Client: Here are the target, an HMA domain-containing protein from Phytohabitans suffuscus, and the starting nanobody, each numbered sequentially along the chain shown.

Target: MPAAFSLTVAGMTTAFTAMDVVSIVENLPGVHRAQASVPAGRVVVDADPAGIDPHTLAAVLTTAGYPSLLEQP

Starting design: QVQLVESGGGLVQPGGSLRLSCAASGSISSFFMMGWYRQAPGEQRESVASMISDGLTLYADSVKGRFTISRDNAKNTVALQMNSLKPEDTAVYYCHALRIRPGRTRNYWGQGTQVTVSS

Predicted starting complex, target first:
Amino acid sequence: MPAAFSLTVAGMTTAFTAMDVVSIVENLPGVHRAQASVPAGRVVVDADPAGIDPHTLAAVLTTAGYPSLLEQP
Amino acid sequence: QVQLVESGGGLVQPGGSLRLSCAASGSISSFFMMGWYRQAPGEQRESVASMISDGLTLYADSVKGRFTISRDNAKNTVALQMNSLKPEDTAVYYCHALRIRPGRTRNYWGQGTQVTVSS
């Protein structure tokens, strides 16, 4: 069943850095789309939960230079 | 200028194996992510396997346990080992790379290699 996950993302402060974050996330297997909000410092990810662990998603963004944490439900 | 060139595609019977390789003209250590996509006729392109610069691997659910992505820095290649192939794996497979600098992320694509799984 598809699910949406929210991540708090540091360093996503412009449209350009938001595009970087979306590009990283949307290229991962199991991710359908990502929507970034610069004012909120948040990315909402629509993904197949069997295909990707949301904590892994946060770790990938952190490795990319965008420190990230999975938001609690 | 980055070029990605795929090889290793072909025709194989169900249950068989193939190994795809992607050669890069620039150092693969400069990419944040490399991976493989596939596209069957009439379908959208889908990501099947990715390797992050720190060595983390990720797979689409449909290929987990059957496909393995790996890299060889000495040969400057990324490979996809495909085992237990099924007719639904039939597609053109594309090598993909992502390079990140803040505000200047770039995607690179190969030309594709055909994989056909048929008796």

How does the binder sit?

Consultant: The structures and outcomes here are all computed, so treat them as plausible estimates rather than measurements. The binder lies against a mostly helical surface. Its Phe32, in CDR1, rests on the target's Ile24, Val60, Thr63 and Ala64, while CDR2 covers Pro29, Thr56 and Val60. The binder's Tyr37, Ser47, His96 and Asn107 hydrogen-bond to the target's Asn27, and Gly103 and Thr105 in CDR3 bond to its Asp20. This is our first template, the design each edit is compared with until something beats it.

Client: Would the binder bind better or worse after M33H and I100V?

Consultant: Neither, the prediction is similar, so the template stays. In CDR1, Met33 lies against the target's Asn27 and Leu28, which the more polar histidine only grazes. In CDR3, valine keeps isoleucine's contact with the target's Ile24, and the binder's Leu98 picks up Ser23, perhaps offsetting the loss.

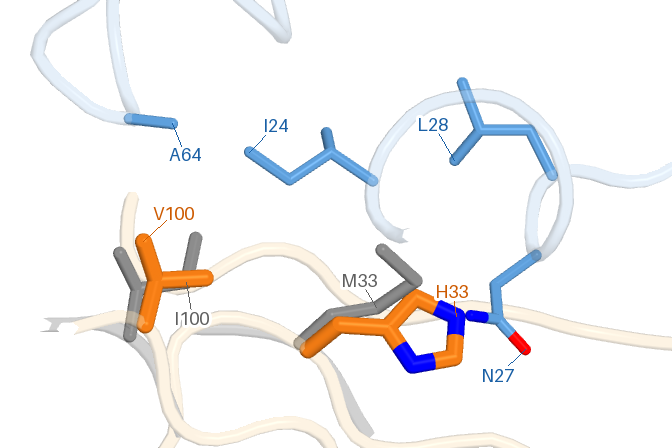
M33H and I100V near the target's Ile24, Asn27, Leu28 and Ala64, with old side chains gray, new ones orange and target residues blue. The close-ups each come from a single predicted structure, whose polar contacts are dashed; the description keeps to bonds found in a majority of the models.

Client: Assuming the D54K and Y59R variant were built, would it beat the template?

Consultant: Probably not; it is predicted to fall far short. Both edits add positive charge to CDR2. Lysine gives up Asp54's contact with the target's Thr63, arginine skims Pro29 and Gly51 just as Tyr59 does, and the binder's Ser50 comes off Pro29. These modest changes don't fully explain so large a drop.

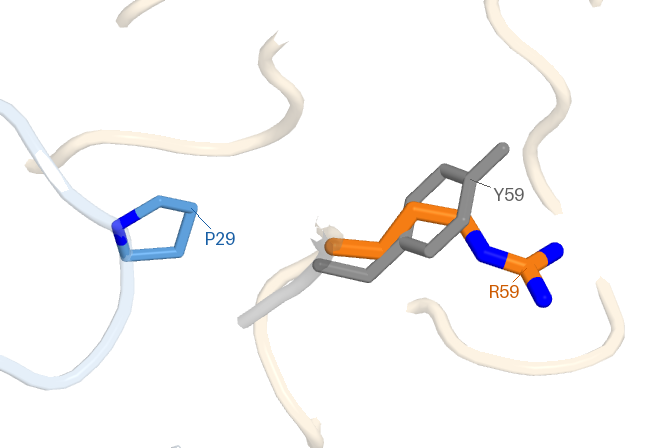
Y59R beside the target's Pro29.

Client: If you tried I100L, what would you anticipate for binding?

Consultant: A predicted improvement, and this becomes the template. Ile100 touches only the target's Ile24, whereas leucine also reaches Asp20 and Ala64. The binder's Asn107 gains a hydrogen bond to Ser23 too. Leucine is the same size but branches farther from the backbone, which seems to suit this space.

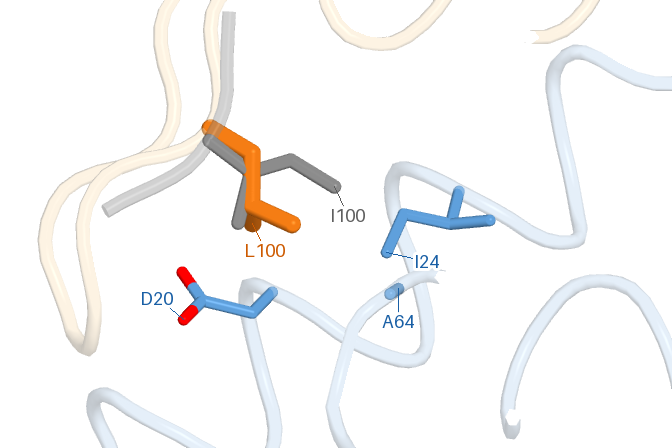
I100L among the target's Asp20, Ile24 and Ala64.

Client: Is binding better or worse after F32M?

Consultant: Much worse, according to the prediction, so Phe32 stays. Methionine still meets the target's Ile24, Val60 and Ala64 but misses Thr63, and a new contact from the binder's Leu58 to Leu28 doesn't compensate. A broad, rigid ring probably covers this largely nonpolar patch better than a slim, flexible chain.

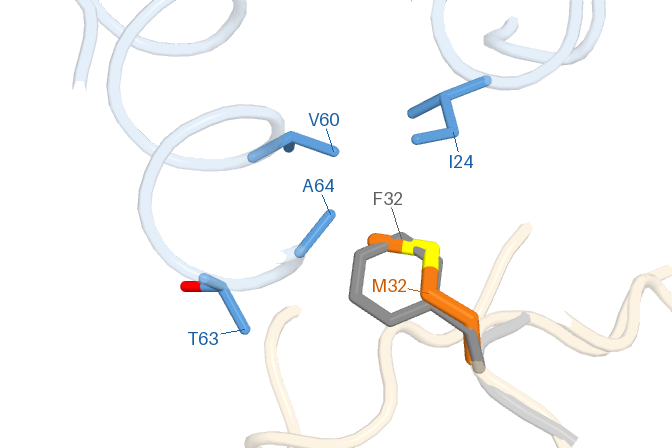
F32M against the target's Ile24, Val60, Thr63 and Ala64.

Client: Would a design with F32W and L58P beat the template?

Consultant: Probably not; it is expected to bind less well. Tryptophan keeps all of phenylalanine's partners. In CDR2, however, Leu58 spans the target's Pro29, Ile52 and Thr56, while proline reaches only Pro29. The binder's Met33 also loses Ile24, Asn27 and Leu28, although Ser50 gains a bond to Asn27's backbone. The thinner nonpolar contact may be the cost.

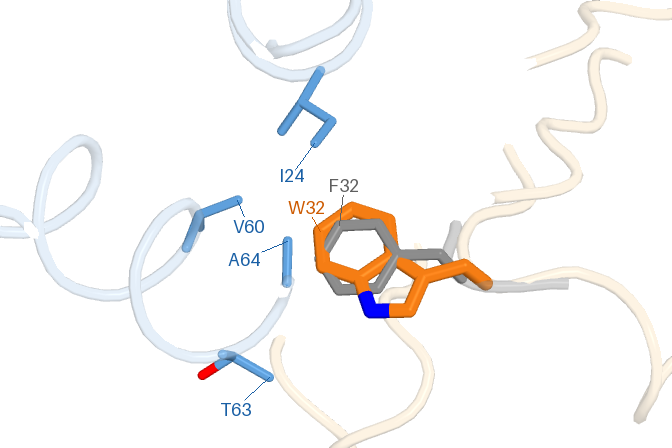
F32W with the target's Ile24, Val60, Thr63 and Ala64.

Client: What would you anticipate from F32W with S50H?

Consultant: Essentially no predicted change, so the template stands. Tryptophan again covers the same patch. In CDR2, histidine trades Ser50's contact with the target's Pro29 for a hydrogen bond to Asn27's backbone, and the binder's Leu58 adds Leu28. A larger ring thus seems tolerable at 32, which points to L58P as the likelier problem in the previous design.

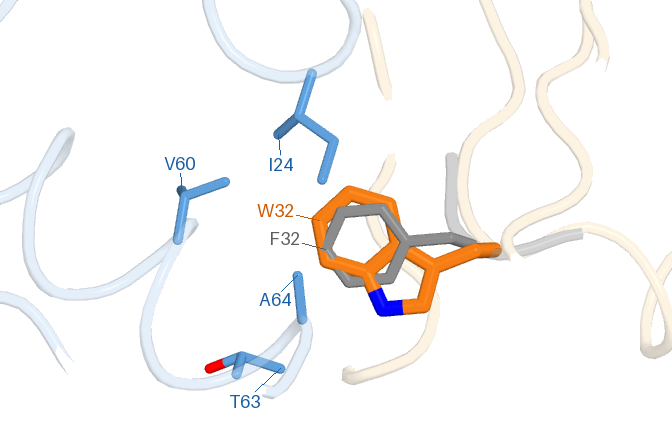
F32W beside the target's Ile24, Val60, Thr63 and Ala64.

Client: Would binding be better or worse after F32T and H96Y?

Consultant: Far worse in the prediction, with the binder in a different pose, so neither is kept. Of Phe32's partners, little threonine retains only the target's Thr63. His96, at the base of CDR3, hydrogen-bonds to Asn27, whereas tyrosine lies against Pro29. Nonpolar cover and a polar anchor vanish together, and either could matter.

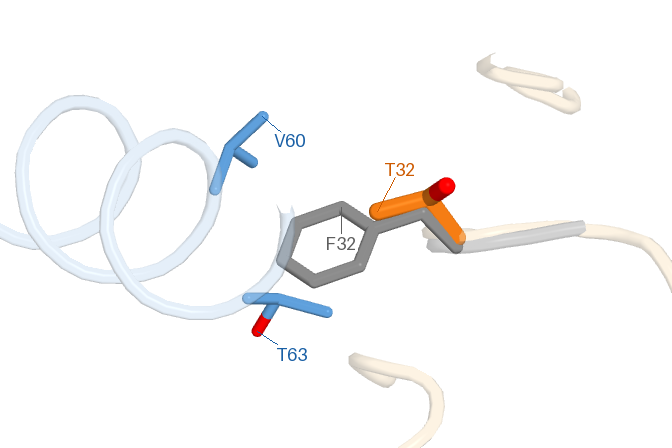
F32T near the target's Val60 and Thr63, with the old binder laid onto the new pose.

Client: If built, would S53L with N107D outdo the template?

Consultant: Probably not; weaker binding is predicted. Position 53 in CDR2 only brushes the target's Thr63 as either residue. Asn107 bonds to Ser23 and Asn27, but aspartate keeps only Asn27, perhaps because its side chain cannot donate a hydrogen bond. The binder's Met33 also loses Ile24, and its Asp54 loses Thr63.

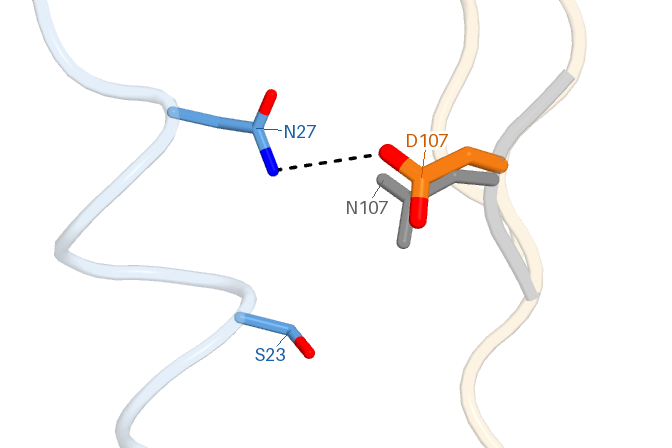
N107D beside the target's Ser23 and Asn27.

Client: What would you expect from F32E and R101P?

Consultant: A steep predicted decline, so we keep the template. No reliable binding arrangement emerges, leaving no new contacts to read. Glutamate would put a charge on the nonpolar patch that Phe32 covers. Arg101 only grazes the target's Asp20, but proline could distort CDR3.

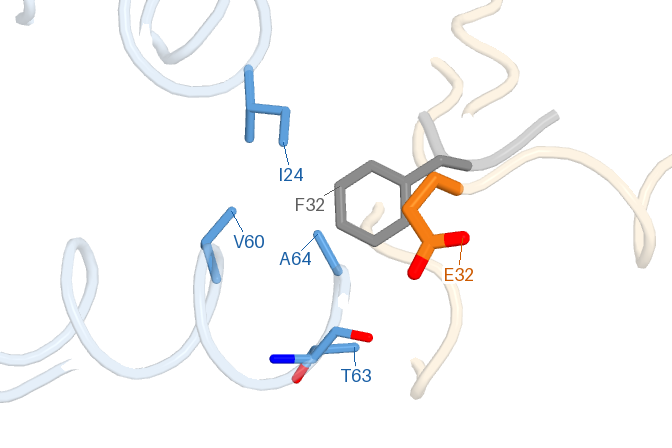
F32E with the target's Ile24, Val60, Thr63 and Ala64.

Client: Does the binder do better or worse with I52L and P102R?

Consultant: Better, by the prediction, and both edits enter the template. Pro102 in CDR3 hardly reaches the target's Asp20 and Tyr66. Arginine lies against Tyr66 and hydrogen-bonds to the backbones of Gly11 and Gly65, a natural job for a long side chain tipped with donors. The binder's Leu52 touches Val60 as its isoleucine did, while Asp54 leaves Thr63. Arginine looks the likelier contributor, though it isn't tested alone.

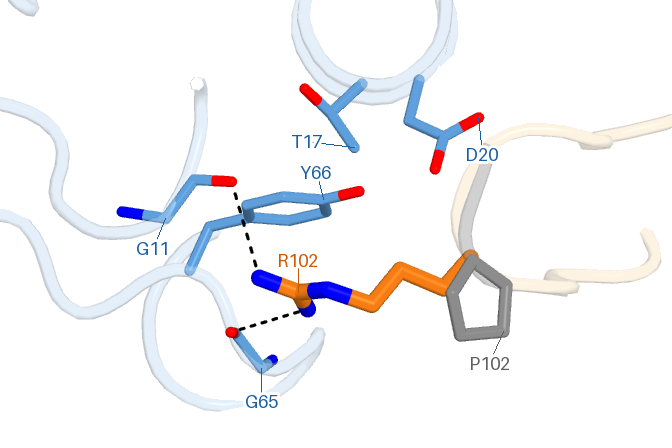
P102R among the target's Gly11, Thr17, Asp20, Gly65 and Tyr66.

Client: Would L58I with T105S beat this template?

Consultant: Probably not; they are predicted to be even, so neither is adopted. Isoleucine keeps Leu58's contacts with the target's Pro29 and Thr56. Serine preserves Thr105's backbone and side-chain hydrogen bonds to Asp20 but, lacking the methyl group, no longer nestles against it.

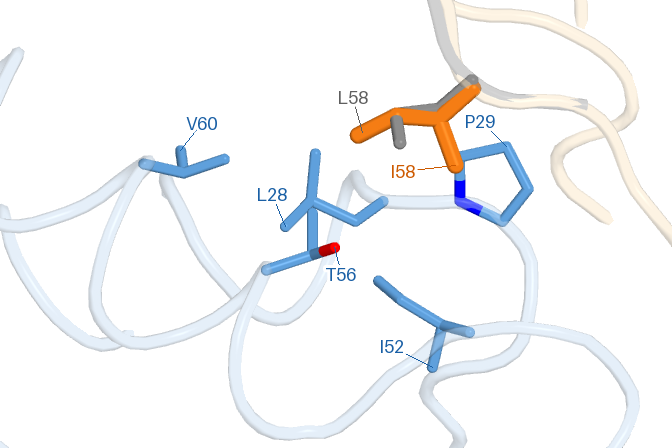
L58I near the target's Leu28, Pro29, Ile52, Thr56 and Val60.

Client: What outcome would you anticipate for L56P and T105L?

Consultant: A large predicted decline, with no dependable pose, so both are dropped. Leucine at 105 has no hydroxyl to offer the target's Asp20. The binder's Leu56 only skims Val60, but proline there could reshape CDR2, so the blame can't be assigned.

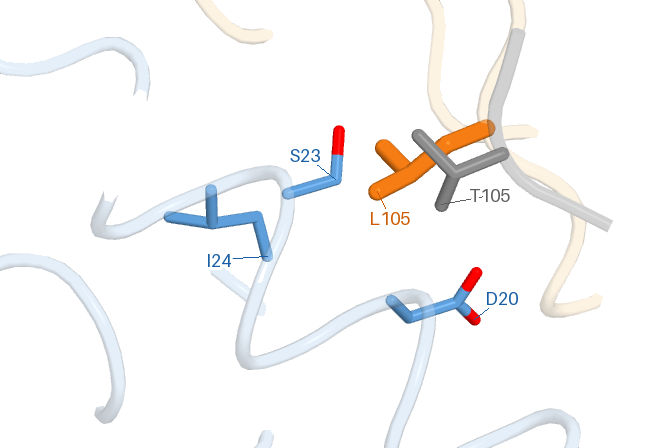
T105L beside the target's Asp20, Ser23 and Ile24.

Client: Would it bind better or worse after S50I and G103M?

Consultant: Much worse, the prediction suggests, and the template stays. Isoleucine touches the target's Pro29 as Ser50 does. Methionine reaches Phe16 but forfeits Gly103's backbone bond to Asp20. The binder's Arg102 also loses Gly11 and Tyr66, and Met33 loses Leu28. Glycine may permit a loop shape that serves both itself and the neighboring arginine.

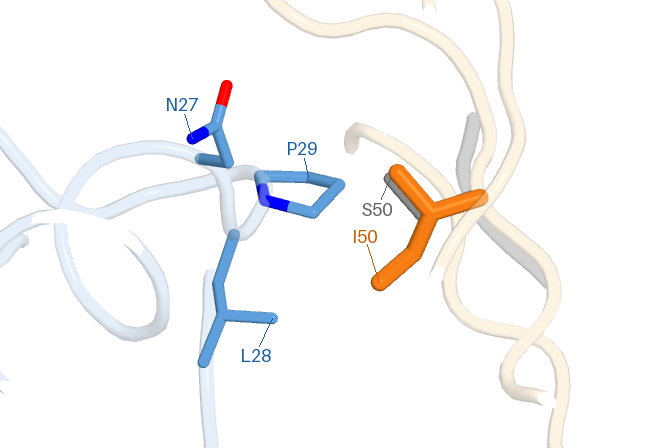
S50I near the target's Asn27, Leu28 and Pro29.

Client: Assuming F31L with L58I were built, would it beat the template?

Consultant: Most likely, yes; predicted binding improves, and both edits are carried forward. The contacts don't explain why. Position 31 in CDR1 has no stable hold on the target as either residue, and Ile58 meets Pro29 and Thr56 just as leucine does. Since L58I with T105S came out even, F31L may help indirectly, or T105S may have masked a gain.

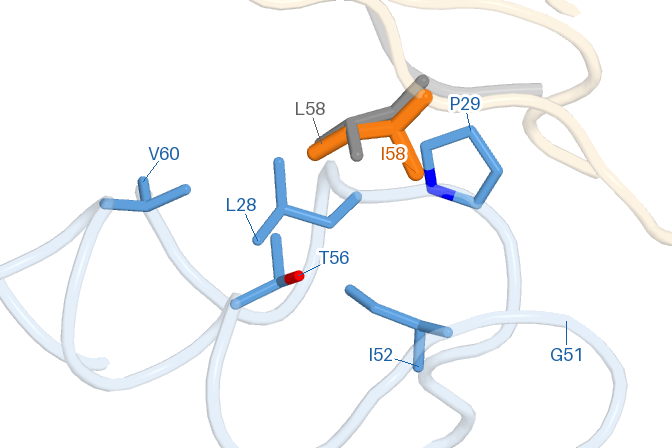
L58I with the target's Leu28, Pro29, Gly51, Ile52, Thr56 and Val60.

Client: If you tried L100A, what would you expect?

Consultant: A decline in predicted binding, so leucine stays. In this template Leu100 rests on the target's Ala64, while alanine makes no lasting contact. Its lone methyl is presumably too short to bridge the gap.

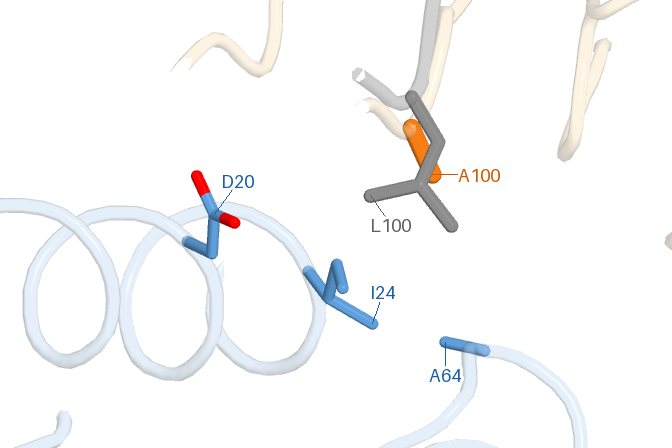
L100A near the target's Asp20, Ile24 and Ala64.

Client: Is binding better or worse after T105R?

Consultant: Far worse, as modelled, so Thr105 stays. Arginine might seem a good partner for the target's Asp20, but it lies against Met19 instead, and threonine's bonds to Asp20 disappear. The binder's Asn107 also loses its bond to Asn27, though Tyr37 gains one to that residue's backbone. A short hydroxyl side chain apparently fits where a long charged one cannot.

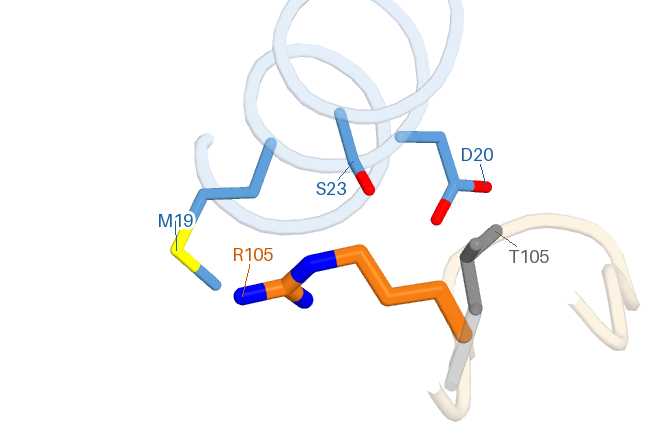
T105R among the target's Met19, Asp20 and Ser23.

Client: Would L56F with R102T surpass the template?

Consultant: Probably not; it is expected to fall far short. Phenylalanine settles on the target's Thr56, which the binder's Leu56 only grazes. Threonine, though, loses Arg102's bonds to Gly11 and Gly65 and its contact with Tyr66. That fits the idea that arginine's reach matters, although L56F could share the blame.

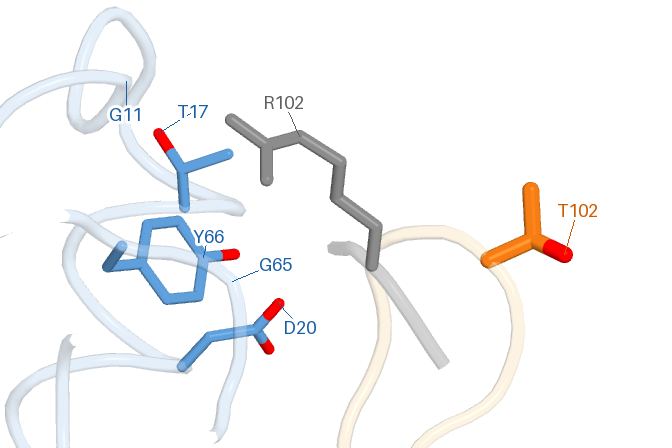
R102T with the target's Gly11, Thr17, Asp20, Gly65 and Tyr66.

Client: What would you anticipate from M33I and L98Y?

Consultant: A large predicted decline, so neither is kept. Isoleucine touches the target's Ile24 in place of Met33's Asn27 and Leu28. In CDR3, tyrosine keeps Leu98's contacts with Ser23 and Ile24 and bonds to Asp20, while the binder's Arg106 forms a salt bridge with Asp20. But Thr105 loses its bonds there, and Arg102 loses Gly11. The new partners for Asp20 may displace a better arrangement.

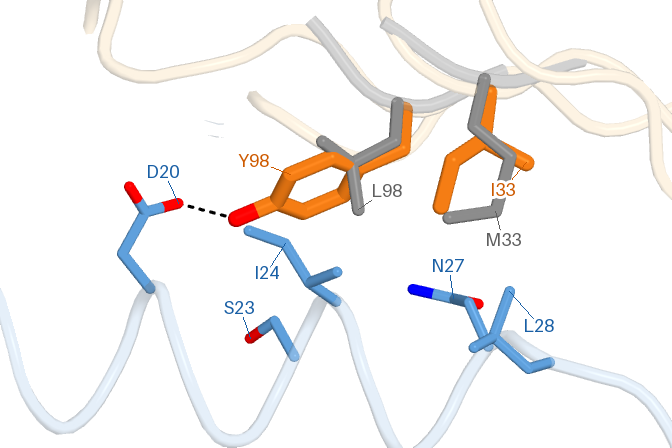
L98Y and M33I near the target's Asp20, Ser23, Ile24, Asn27 and Leu28.

Client: Which design is best overall?

Consultant: The one carrying F31L, I52L, L58I, I100L and P102R. It is predicted to bind far better than the start, and its interface is modelled with confidence.

Final design: QVQLVESGGGLVQPGGSLRLSCAASGSISSLFMMGWYRQAPGEQRESVASMLSDGLTIYADSVKGRFTISRDNAKNTVALQMNSLKPEDTAVYYCHALRLRRGRTRNYWGQGTQVTVSS

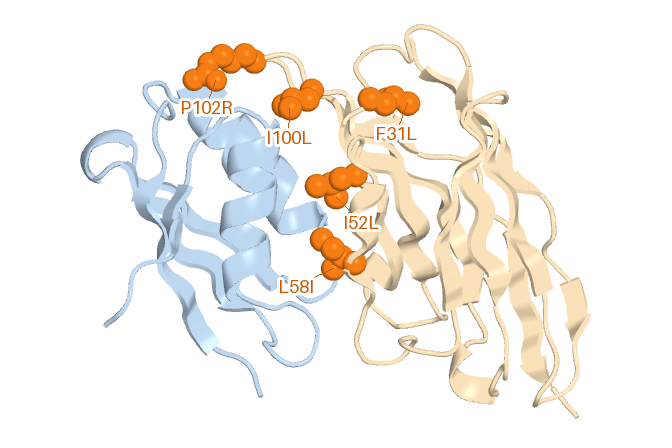
The whole final complex, with the target pale blue, the binder pale orange and side chains that differ from the start as orange spheres.

Client: So what does this target want from a binder?

Consultant: The predictions favor an aromatic ring at binder position 32, over the target's Val60, Thr63 and Ala64. Around it they favor medium nonpolar side chains: Leu100 on Ala64, Leu98 on Ser23 and Ile24, Met33 on Asn27 and Leu28, Leu52 on Val60, and Ile58 on Pro29 and Thr56.

On the polar side, the favored design surrounds the target's Asn27 with hydrogen bonds from Tyr37, Ser47, His96 and Asn107. It holds the target's Asp20 through Gly103's backbone and a small hydroxyl residue at 105, and extends Arg102 to Gly11, Gly65 and Tyr66.

The predictions argue against replacing the ring at 32 with a nonaromatic residue, shortening 100 to alanine, or putting a long side chain at 105. From paired edits, they also caution against proline or added positive charge in CDR2, bulk at 103 and a short residue at 102. New contacts tend not to pay when they cost the existing bonds to Asp20.